Client: What is the target, and where is the site?

Consultant: It is succinate dehydrogenase assembly factor 2 from Candidatus Legionella polyplacis, possibly just one domain of it. The site lies mainly on its C-terminal helix and nearby loops.

Client: The target sequence is: MINSILSKRYRKIKWRCRRGILELDLIFRKFVNNNISLLSNKQLFFFEILINYDDQVLFDWFMGYKFPSDKNIQNIIETININNFIYK

My starting nanobody is: QVQLVESGGGLVQAGGSLRLSCAASGYLSSVRVYGWFRQAPGKEREGVAAMSRSGRVTLYADSVKGRFTISRDKGKNTVYLQMDSLKPEDTATYYCAALVIPRDGAQYEQWGQGTQVTVSS

The predicted pose of the binder on its target:
Amino acid sequence: MINSILSKRYRKIKWRCRRGILELDLIFRKFVNNNISLLSNKQLFFFEILINYDDQVLFDWFMGYKFPSDKNIQNIIETININNFIYK
Amino acid sequence: QVQLVESGGGLVQAGGSLRLSCAASGYLSSVRVYGWFRQAPGKEREGVAAMSRSGRVTLYADSVKGRFTISRDKGKNTVYLQMDSLKPEDTATYYCAALVIPRDGAQYEQWGQGTQVTVSS
Repeated sequence: MINSILSKRYRKIKWRCRRGILELDLIFRKFVNNNISLLSNKQLFFFEILINYDDQVLFDWFMGYKFPSDKNIQNIIETININNFIYK
Repeated sequence: QVQLVESGGGLVQAGGSLRLSCAASGYLSSVRVYGWFRQAPGKEREGVAAMSRSGRVTLYADSVKGRFTISRDKGKNTVYLQMDSLKPEDTATYYCAALVIPRDGAQYEQWGQGTQVTVSS
């Protein structure tokens, strides 16, 4: 039961990670493919919040043009960058 | 431009310790991640440890967890890799690297020249 619920949640996340901006699509796809099952509950919660932001907001954050005010959102962005850098 | 210079490599016996330094200079506000990679002869280069520029997020390869520690000196723009309980399989050239996202250009990776670490049995 718990694994079935988590599997449905992961499929929804993977679907929402498809983005209209190529750079974002590549960032999220690489991260999710390598890490989704390894995220803590807290990381997964904030990742789900993150992917509900608009593409332009996310692009500005990932490119460093703007910064989110919520430190938990900042942390999940940094987690994505660090994982994608180390695991090429 | 960002420049990275490693130092601190050398010969050490198994079980020993060594501390690598990476002096960073240039336009460091564009750096997002600092990392250490290593490459042994005949092997592919692999990630060892990384730290976000803020220092809030770190990541370690499974093979080094609990033995290696990445850290920063806030005032000196220096990234360290403390290597404890060294094993012969840690023998490699170690590279400092940075993920750089410039304001007016494509992101890129900056690499140091490397420093040799040799762990004898």

Consultant: Every structure and binding effect here is a computed prediction, not a measurement. Numbering runs sequentially along each chain, without an antibody scheme. Mutations are always in the nanobody, and each mutant is compared with the template, the best design so far.

Client: What do G35V and S52R do?

Consultant: Predicted binding is weaker. Val35 packs on target Phe85, and Arg52 replaces a hydrogen bond to target Glu78 with a salt bridge. But the pose shifts and binder Ser54 loses Glu78, suggesting crowding.

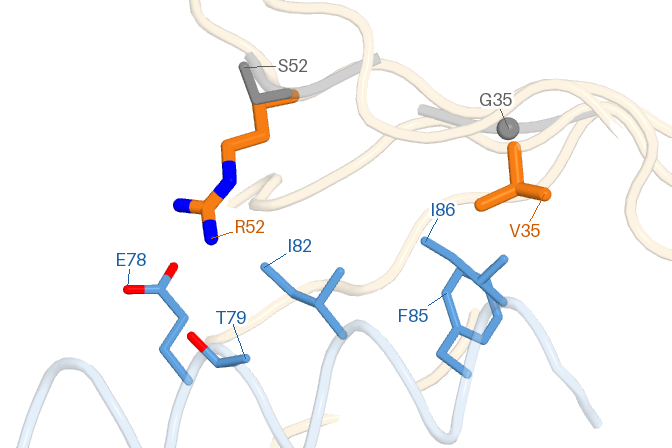
S52R and G35V near target Glu78 and Phe85, with the old binder laid onto the new pose, old side chains gray, new ones orange and target residues blue. Only one of the repeated predictions is pictured each time, with dashes for its possible hydrogen bonds; a bond that most other predictions lack is treated as absent in the text.

Client: And S54N, V57S and L59G?

Consultant: Predicted affinity hardly moves. Gly59 gives up packing on target Ile82, Ile86 and Tyr87. Asn54 loses the hydrogen bond to target Glu78, but Ser57 makes one, perhaps compensating.

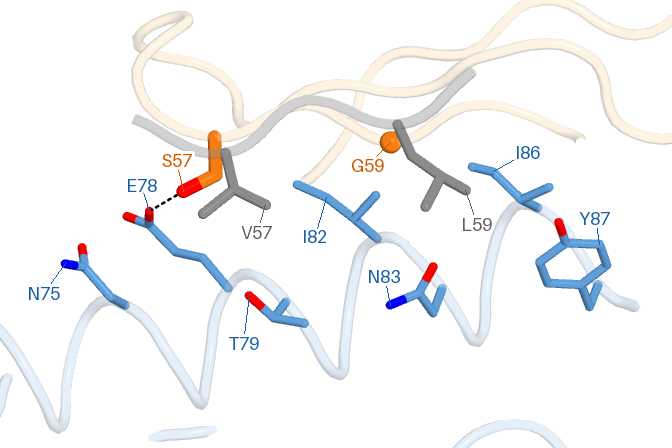
V57S and L59G beside target Glu78, Ile82, Ile86 and Tyr87.

Client: How about S52N, V57L and I101V?

Consultant: The modelled interaction stays about level. Asn52 still hydrogen-bonds to target Glu78, Leu57 still covers target Ile82, and Val101 keeps target Met63, so each largely does its predecessor's job.

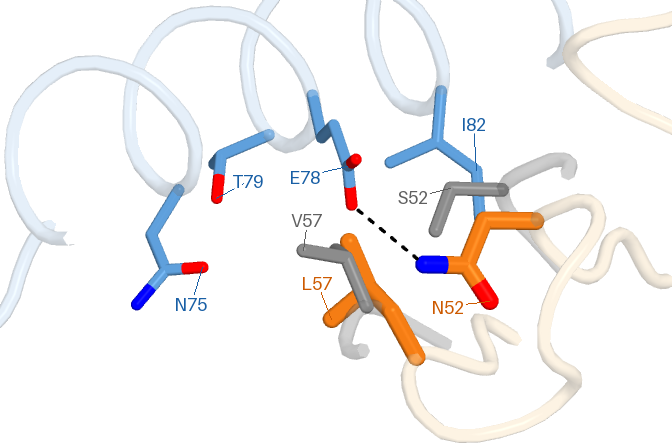
V57L and S52N beside target Glu78 and Ile82.

Client: V33I with I101P?

Consultant: The calculation favors this mutant, which becomes the template. In CDR1, Ile33 meets target Asn81, Ile82 and Phe85 as valine does. In CDR3, Pro101 only grazes target Met63, but neighboring Pro102 gains a backbone hydrogen bond to target Tyr65. Proline may set the loop's shape, though neither mutation is isolated.

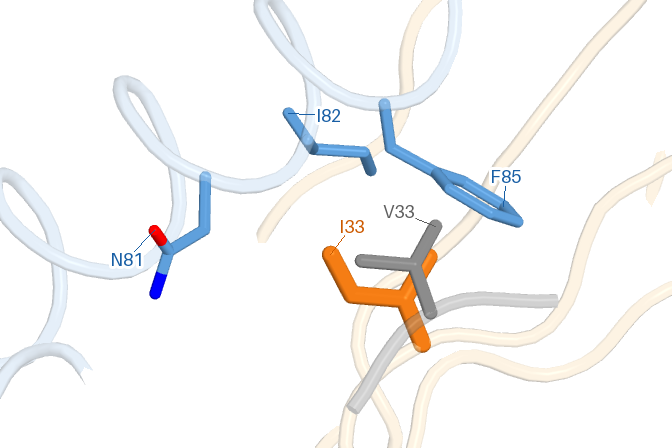
V33I beside target Asn81, Ile82 and Phe85.

Client: L59I with L99I?

Consultant: Predicted affinity is lower. Both isoleucines keep the leucines' partners, including target Ile82 for position 59 and Phe85 for 99. The contacts offer little explanation; branching near the backbone may fit less well.

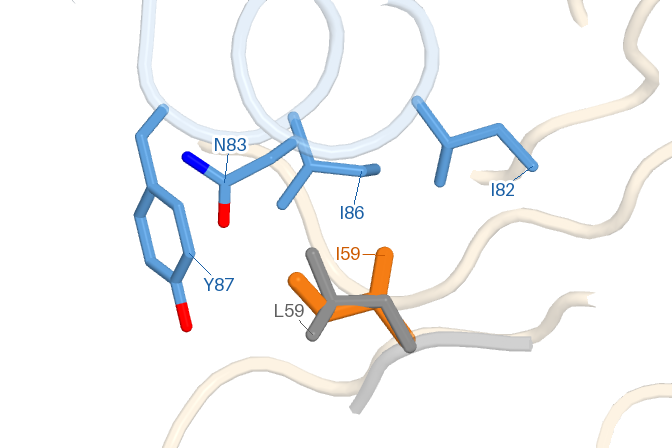
L59I beside target Ile82, Asn83, Ile86 and Tyr87.

Client: What about I33V, P102S and E109Y?

Consultant: Predicted binding is essentially unchanged. Val33 keeps the same partners, while Ser102 loses the bond to target Tyr65. Tyr109 trades a salt bridge with target Lys88 for a hydrogen bond to the backbone of target Phe85, possibly an even exchange.

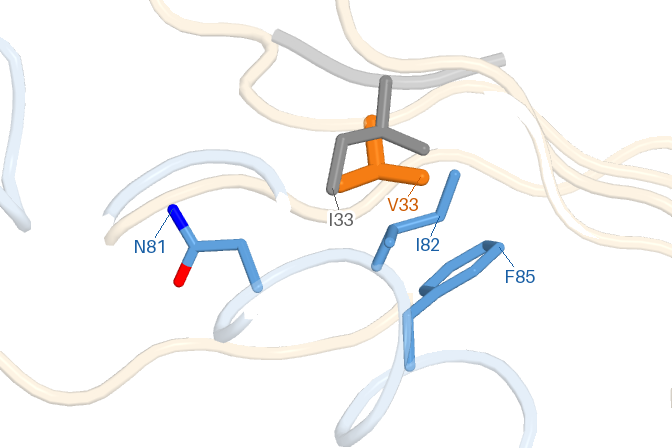
I33V beside target Asn81, Ile82 and Phe85.

Client: I33Q and R56K?

Consultant: The modelled interaction gets weaker. Gln33 bonds to the backbone of target Asn81 and Ile82, but puts a polar amide on a largely greasy patch. Lys56 loses arginine's contacts with target Lys71 and Asn75. Either could be responsible.

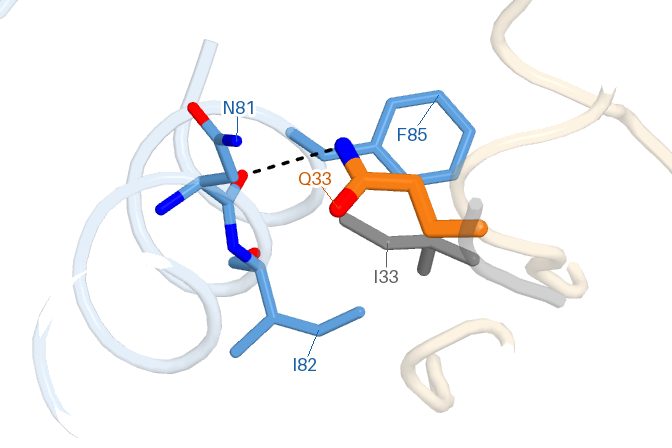
I33Q beside target Asn81, Ile82 and Phe85.

Client: G35D plus T58K?

Consultant: These are strongly disfavored by the calculation, which finds no reliable pose. The template's Gly35 lies near target Phe85, and its Thr58 just brushes target Ile82. Burying a charge beside the phenyl ring may be costly, but that is conjecture.

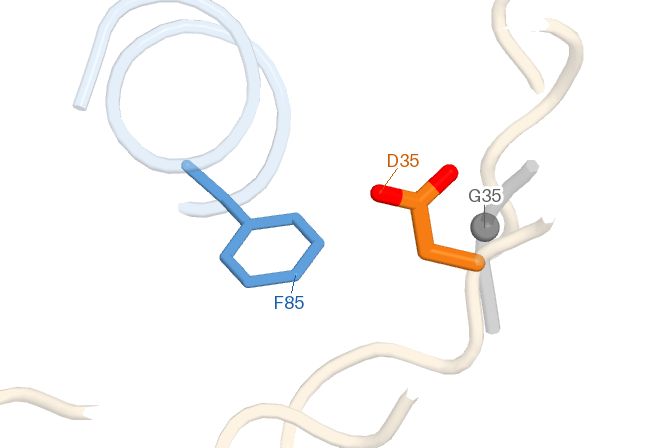
G35D with target Phe85.

Client: Y34F, S52I and A97G?

Consultant: Predicted binding is much weaker. Positions 34 and 97 remain marginal to target Phe85. Ile52 cannot hydrogen-bond to target Glu78, and binder Ser54 loses its bond too, which may leave that carboxylate poorly satisfied. The other mutations could disturb the nanobody's fold.

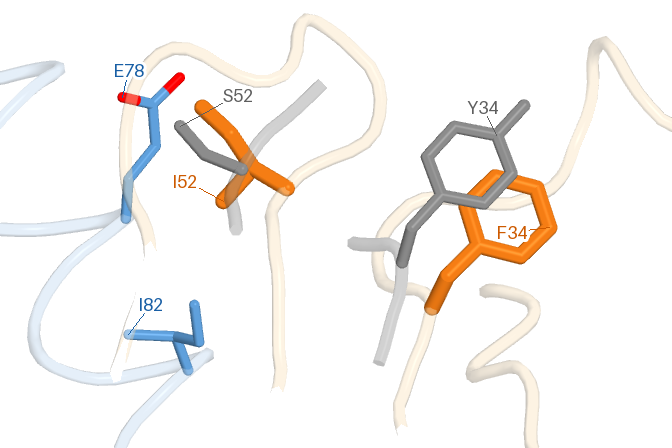
S52I and Y34F with target Glu78 and Ile82.

Client: S52T with R56G?

Consultant: The calculation sees little difference. Thr52 rests on target Glu78 without serine's hydrogen bond, and Gly56 gives up target Lys71 and the bond to Asn75. The arginine appears dispensable here.

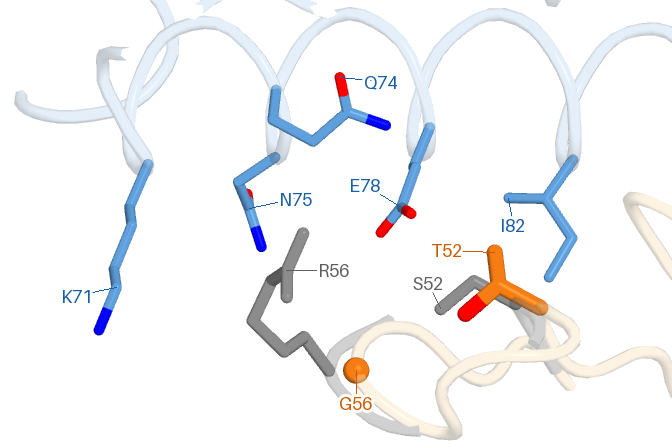
R56G and S52T near target Lys71, Asn75 and Glu78.

Client: V57T and A97V?

Consultant: Predicted affinity is about the same. Thr57 adds a hydrogen bond to target Glu78 but loses target Thr79, and Val97 reaches target Phe85. Added contacts need not bring a net gain.

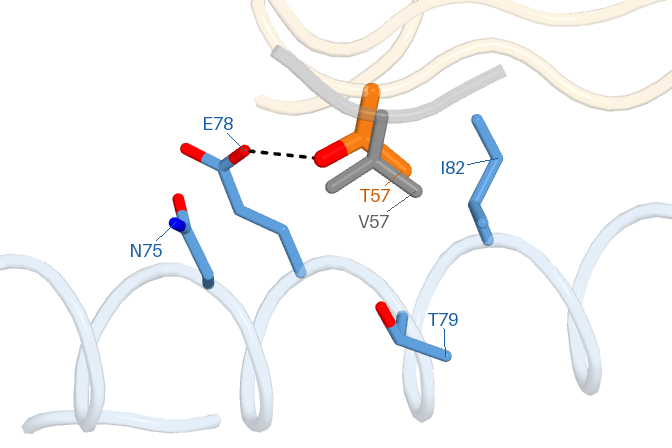
V57T beside target Glu78, Thr79 and Ile82.

Client: Y34H and L59G?

Consultant: The modelled interaction holds steady. His34 loses tyrosine's faint touch on target Phe85. Gly59 sheds leucine's packing, while the backbone of binder Tyr60 bonds to target Tyr87. That leucine seems less important than its contacts suggest.

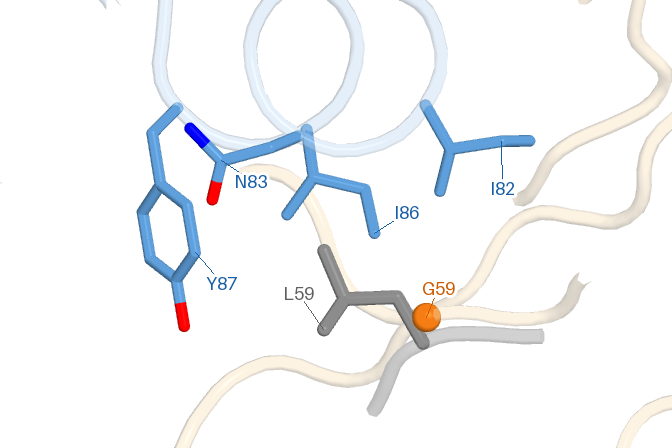
L59G beside target Ile82, Ile86 and Tyr87.

Client: What happens with A50K, S54P and V57L?

Consultant: This mutant is disfavored by the calculation. Lys50 bonds to the backbone of target Ile82 and Phe85, but brings a long, charged chain where alanine nestles against target Ile82 and Ile86. Pro54 loses the bond to target Glu78. Leu57 keeps valine's partners, making it the least likely cause.

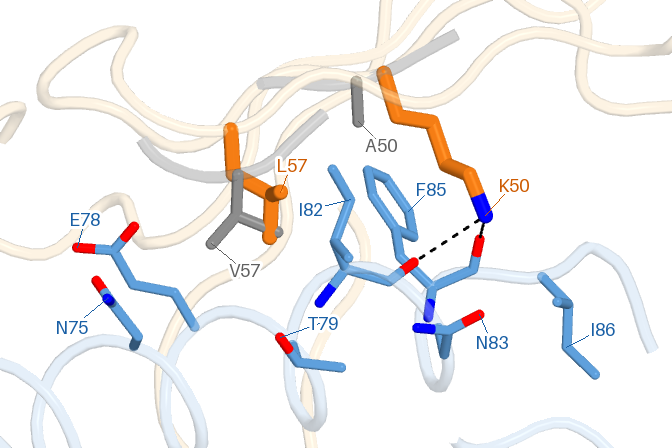
V57L and A50K near target Glu78, Ile82, Phe85 and Ile86.

Client: V57K, L59M and E109K?

Consultant: Predicted affinity drops. Lys57 leaves target Ile82 for Asn75 and Thr79, Met59 loses target Ile86, and binder Ser52 lets go of target Glu78. Lys109 forfeits the salt bridge with target Lys88 and may repel it.

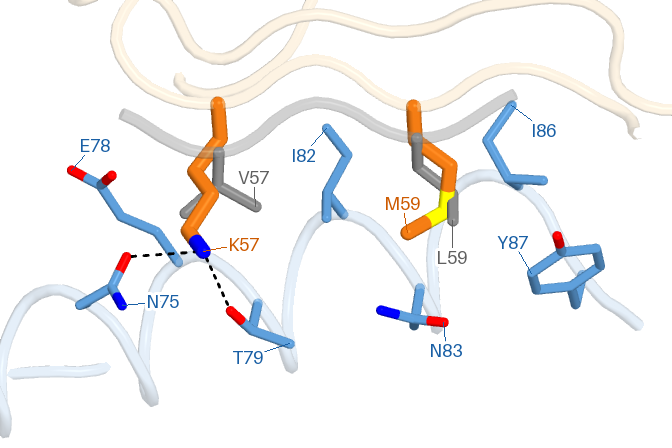
L59M and V57K near target Asn75, Thr79, Ile82 and Ile86.

Client: L59V with L99I?

Consultant: The modelled interaction gets far weaker. Ile99 stays on target Phe85, Val59 retains only target Ile82, and binder Ser52 and Ser54 lose their bonds to target Glu78. Only position 59 differs from the L59I, L99I mutant, so valine seems to fit worse than isoleucine. Since glycine is tolerated, lost packing alone is an unlikely explanation.

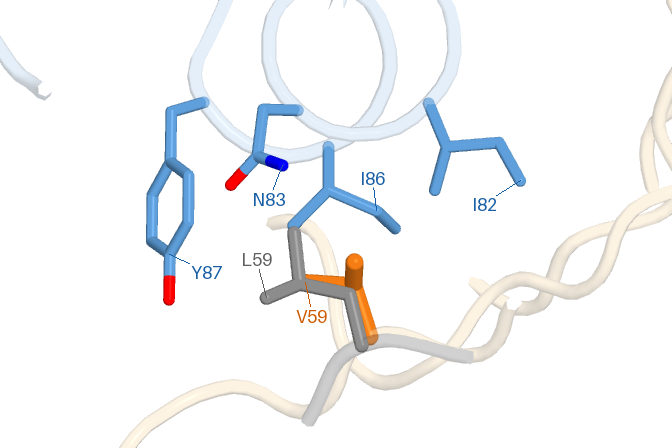
L59V beside target Ile82, Ile86 and Tyr87.

Client: R32L, I33V and S52T?

Consultant: Predicted binding is stronger, and this becomes the template. Leu32 packs on target Met63, a hydrophobic match, whereas arginine lies against target Gly64 and Phe67. Thr52 bonds to target Glu78 and also reaches Ile82, while Val33 keeps its partners. I33V and S52T each appear in earlier neutral mutants, which points toward Leu32 without isolating it.

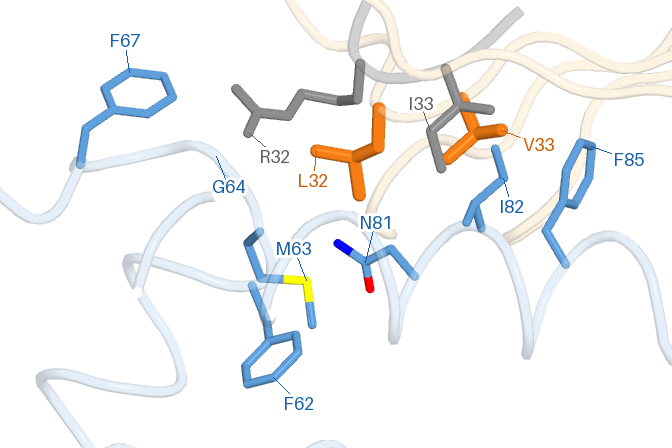
I33V and R32L near target Met63, Phe67, Ile82 and Phe85.

Client: V33M, T52Y and R56Y?

Consultant: The calculation disfavors them. Met33 keeps valine's partners, and Tyr56 reaches target Gln74. Tyr52 hydrogen-bonds to target Asn81 instead of Glu78, and binder Ser54 loses Glu78 too. Three larger or stiffer side chains may crowd the helix.

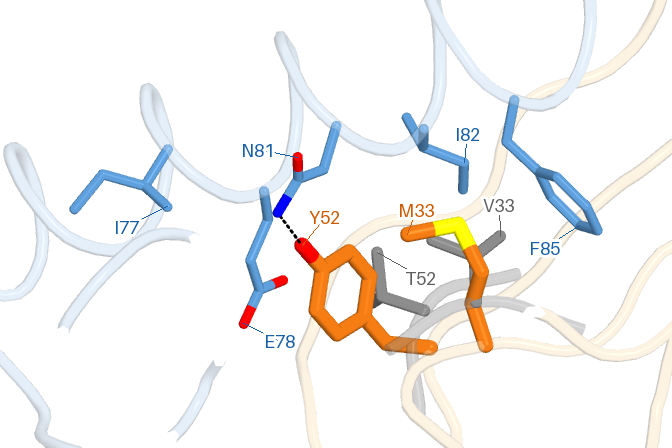
T52Y and V33M near target Glu78, Asn81, Ile82 and Phe85.

Client: P102S with E109N?

Consultant: Predicted affinity is higher, so both enter the template. Ser102 merely skims target Tyr65, as proline does here. Asn109 stays on target Phe85 and surrenders the salt bridge with target Lys88, which framework Glu44 takes over. Binder Gln107 also gains target Ile27, so the benefit may come from CDR3 resettling.

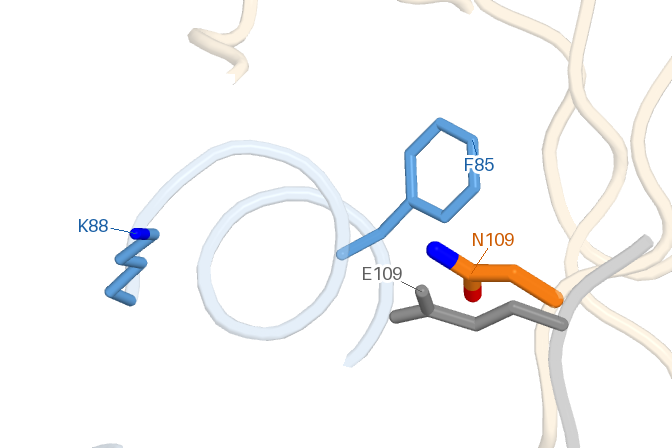
E109N beside target Phe85 and Lys88.

Client: L99W and A106N?

Consultant: The modelled interaction weakens. Trp99 meets the same target residues as leucine, Asn81 and Phe85, and Asn106 loses alanine's light contacts. Binder Pro101 loses target Tyr65 and binder Gln107 its bond to target Glu23, so the bulky ring may displace CDR3.

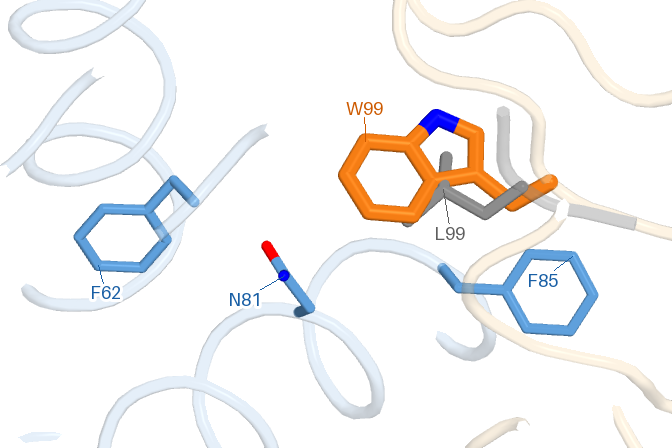
L99W beside target Phe62, Asn81 and Phe85.

Client: Which design comes out best?

Consultant: The template carrying R32L, S52T, I101P, P102S and E109N, with position 33 back to valine. Its predicted binding is far stronger than the starting design's, and its modelled interface is confident.

Its sequence is: QVQLVESGGGLVQAGGSLRLSCAASGYLSSVLVYGWFRQAPGKEREGVAAMTRSGRVTLYADSVKGRFTISRDKGKNTVYLQMDSLKPEDTATYYCAALVPSRDGAQYNQWGQGTQVTVSS

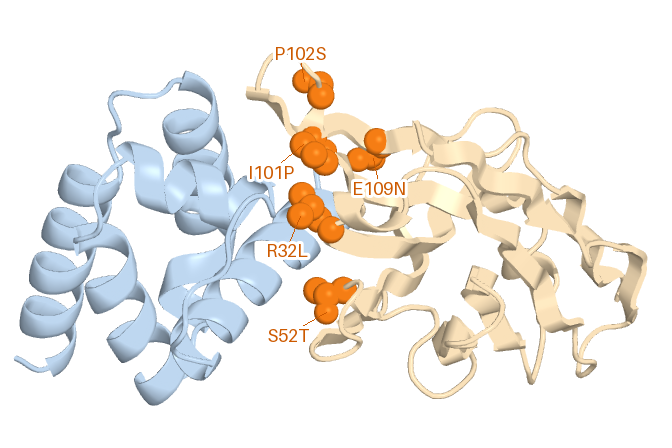
The final complex, with the target pale blue, the binder pale orange and side chains differing from the start as orange spheres.

Client: So what does this target want?

Consultant: The predictions favor compact hydrophobic cover for target Ile82, Phe85 and Ile86, supplied by binder Val33, Phe37, Ala50 and Leu99. Target Glu78 suits small polar partners such as binder Thr52 and Ser54. Target Met63 and Tyr65 suit nonpolar ones, here binder Leu32 and Pro101, while binder Gln107 bonds to target Glu23, Phe62 and Asn81. Target Lys88 pairs with an acid, binder Glu44, leaving neutral Asn109 against target Phe85.

Binder positions 56 and 57 accept several substitutions, and 59 accepts glycine. The calculation disfavors mutants with bulky residues at 52, anything tried in place of Gly35 or Leu99, isoleucine or valine at 59, or lysine at 50, 56, 57 or 109. These all come in combinations, so they are cautions rather than proven individual effects.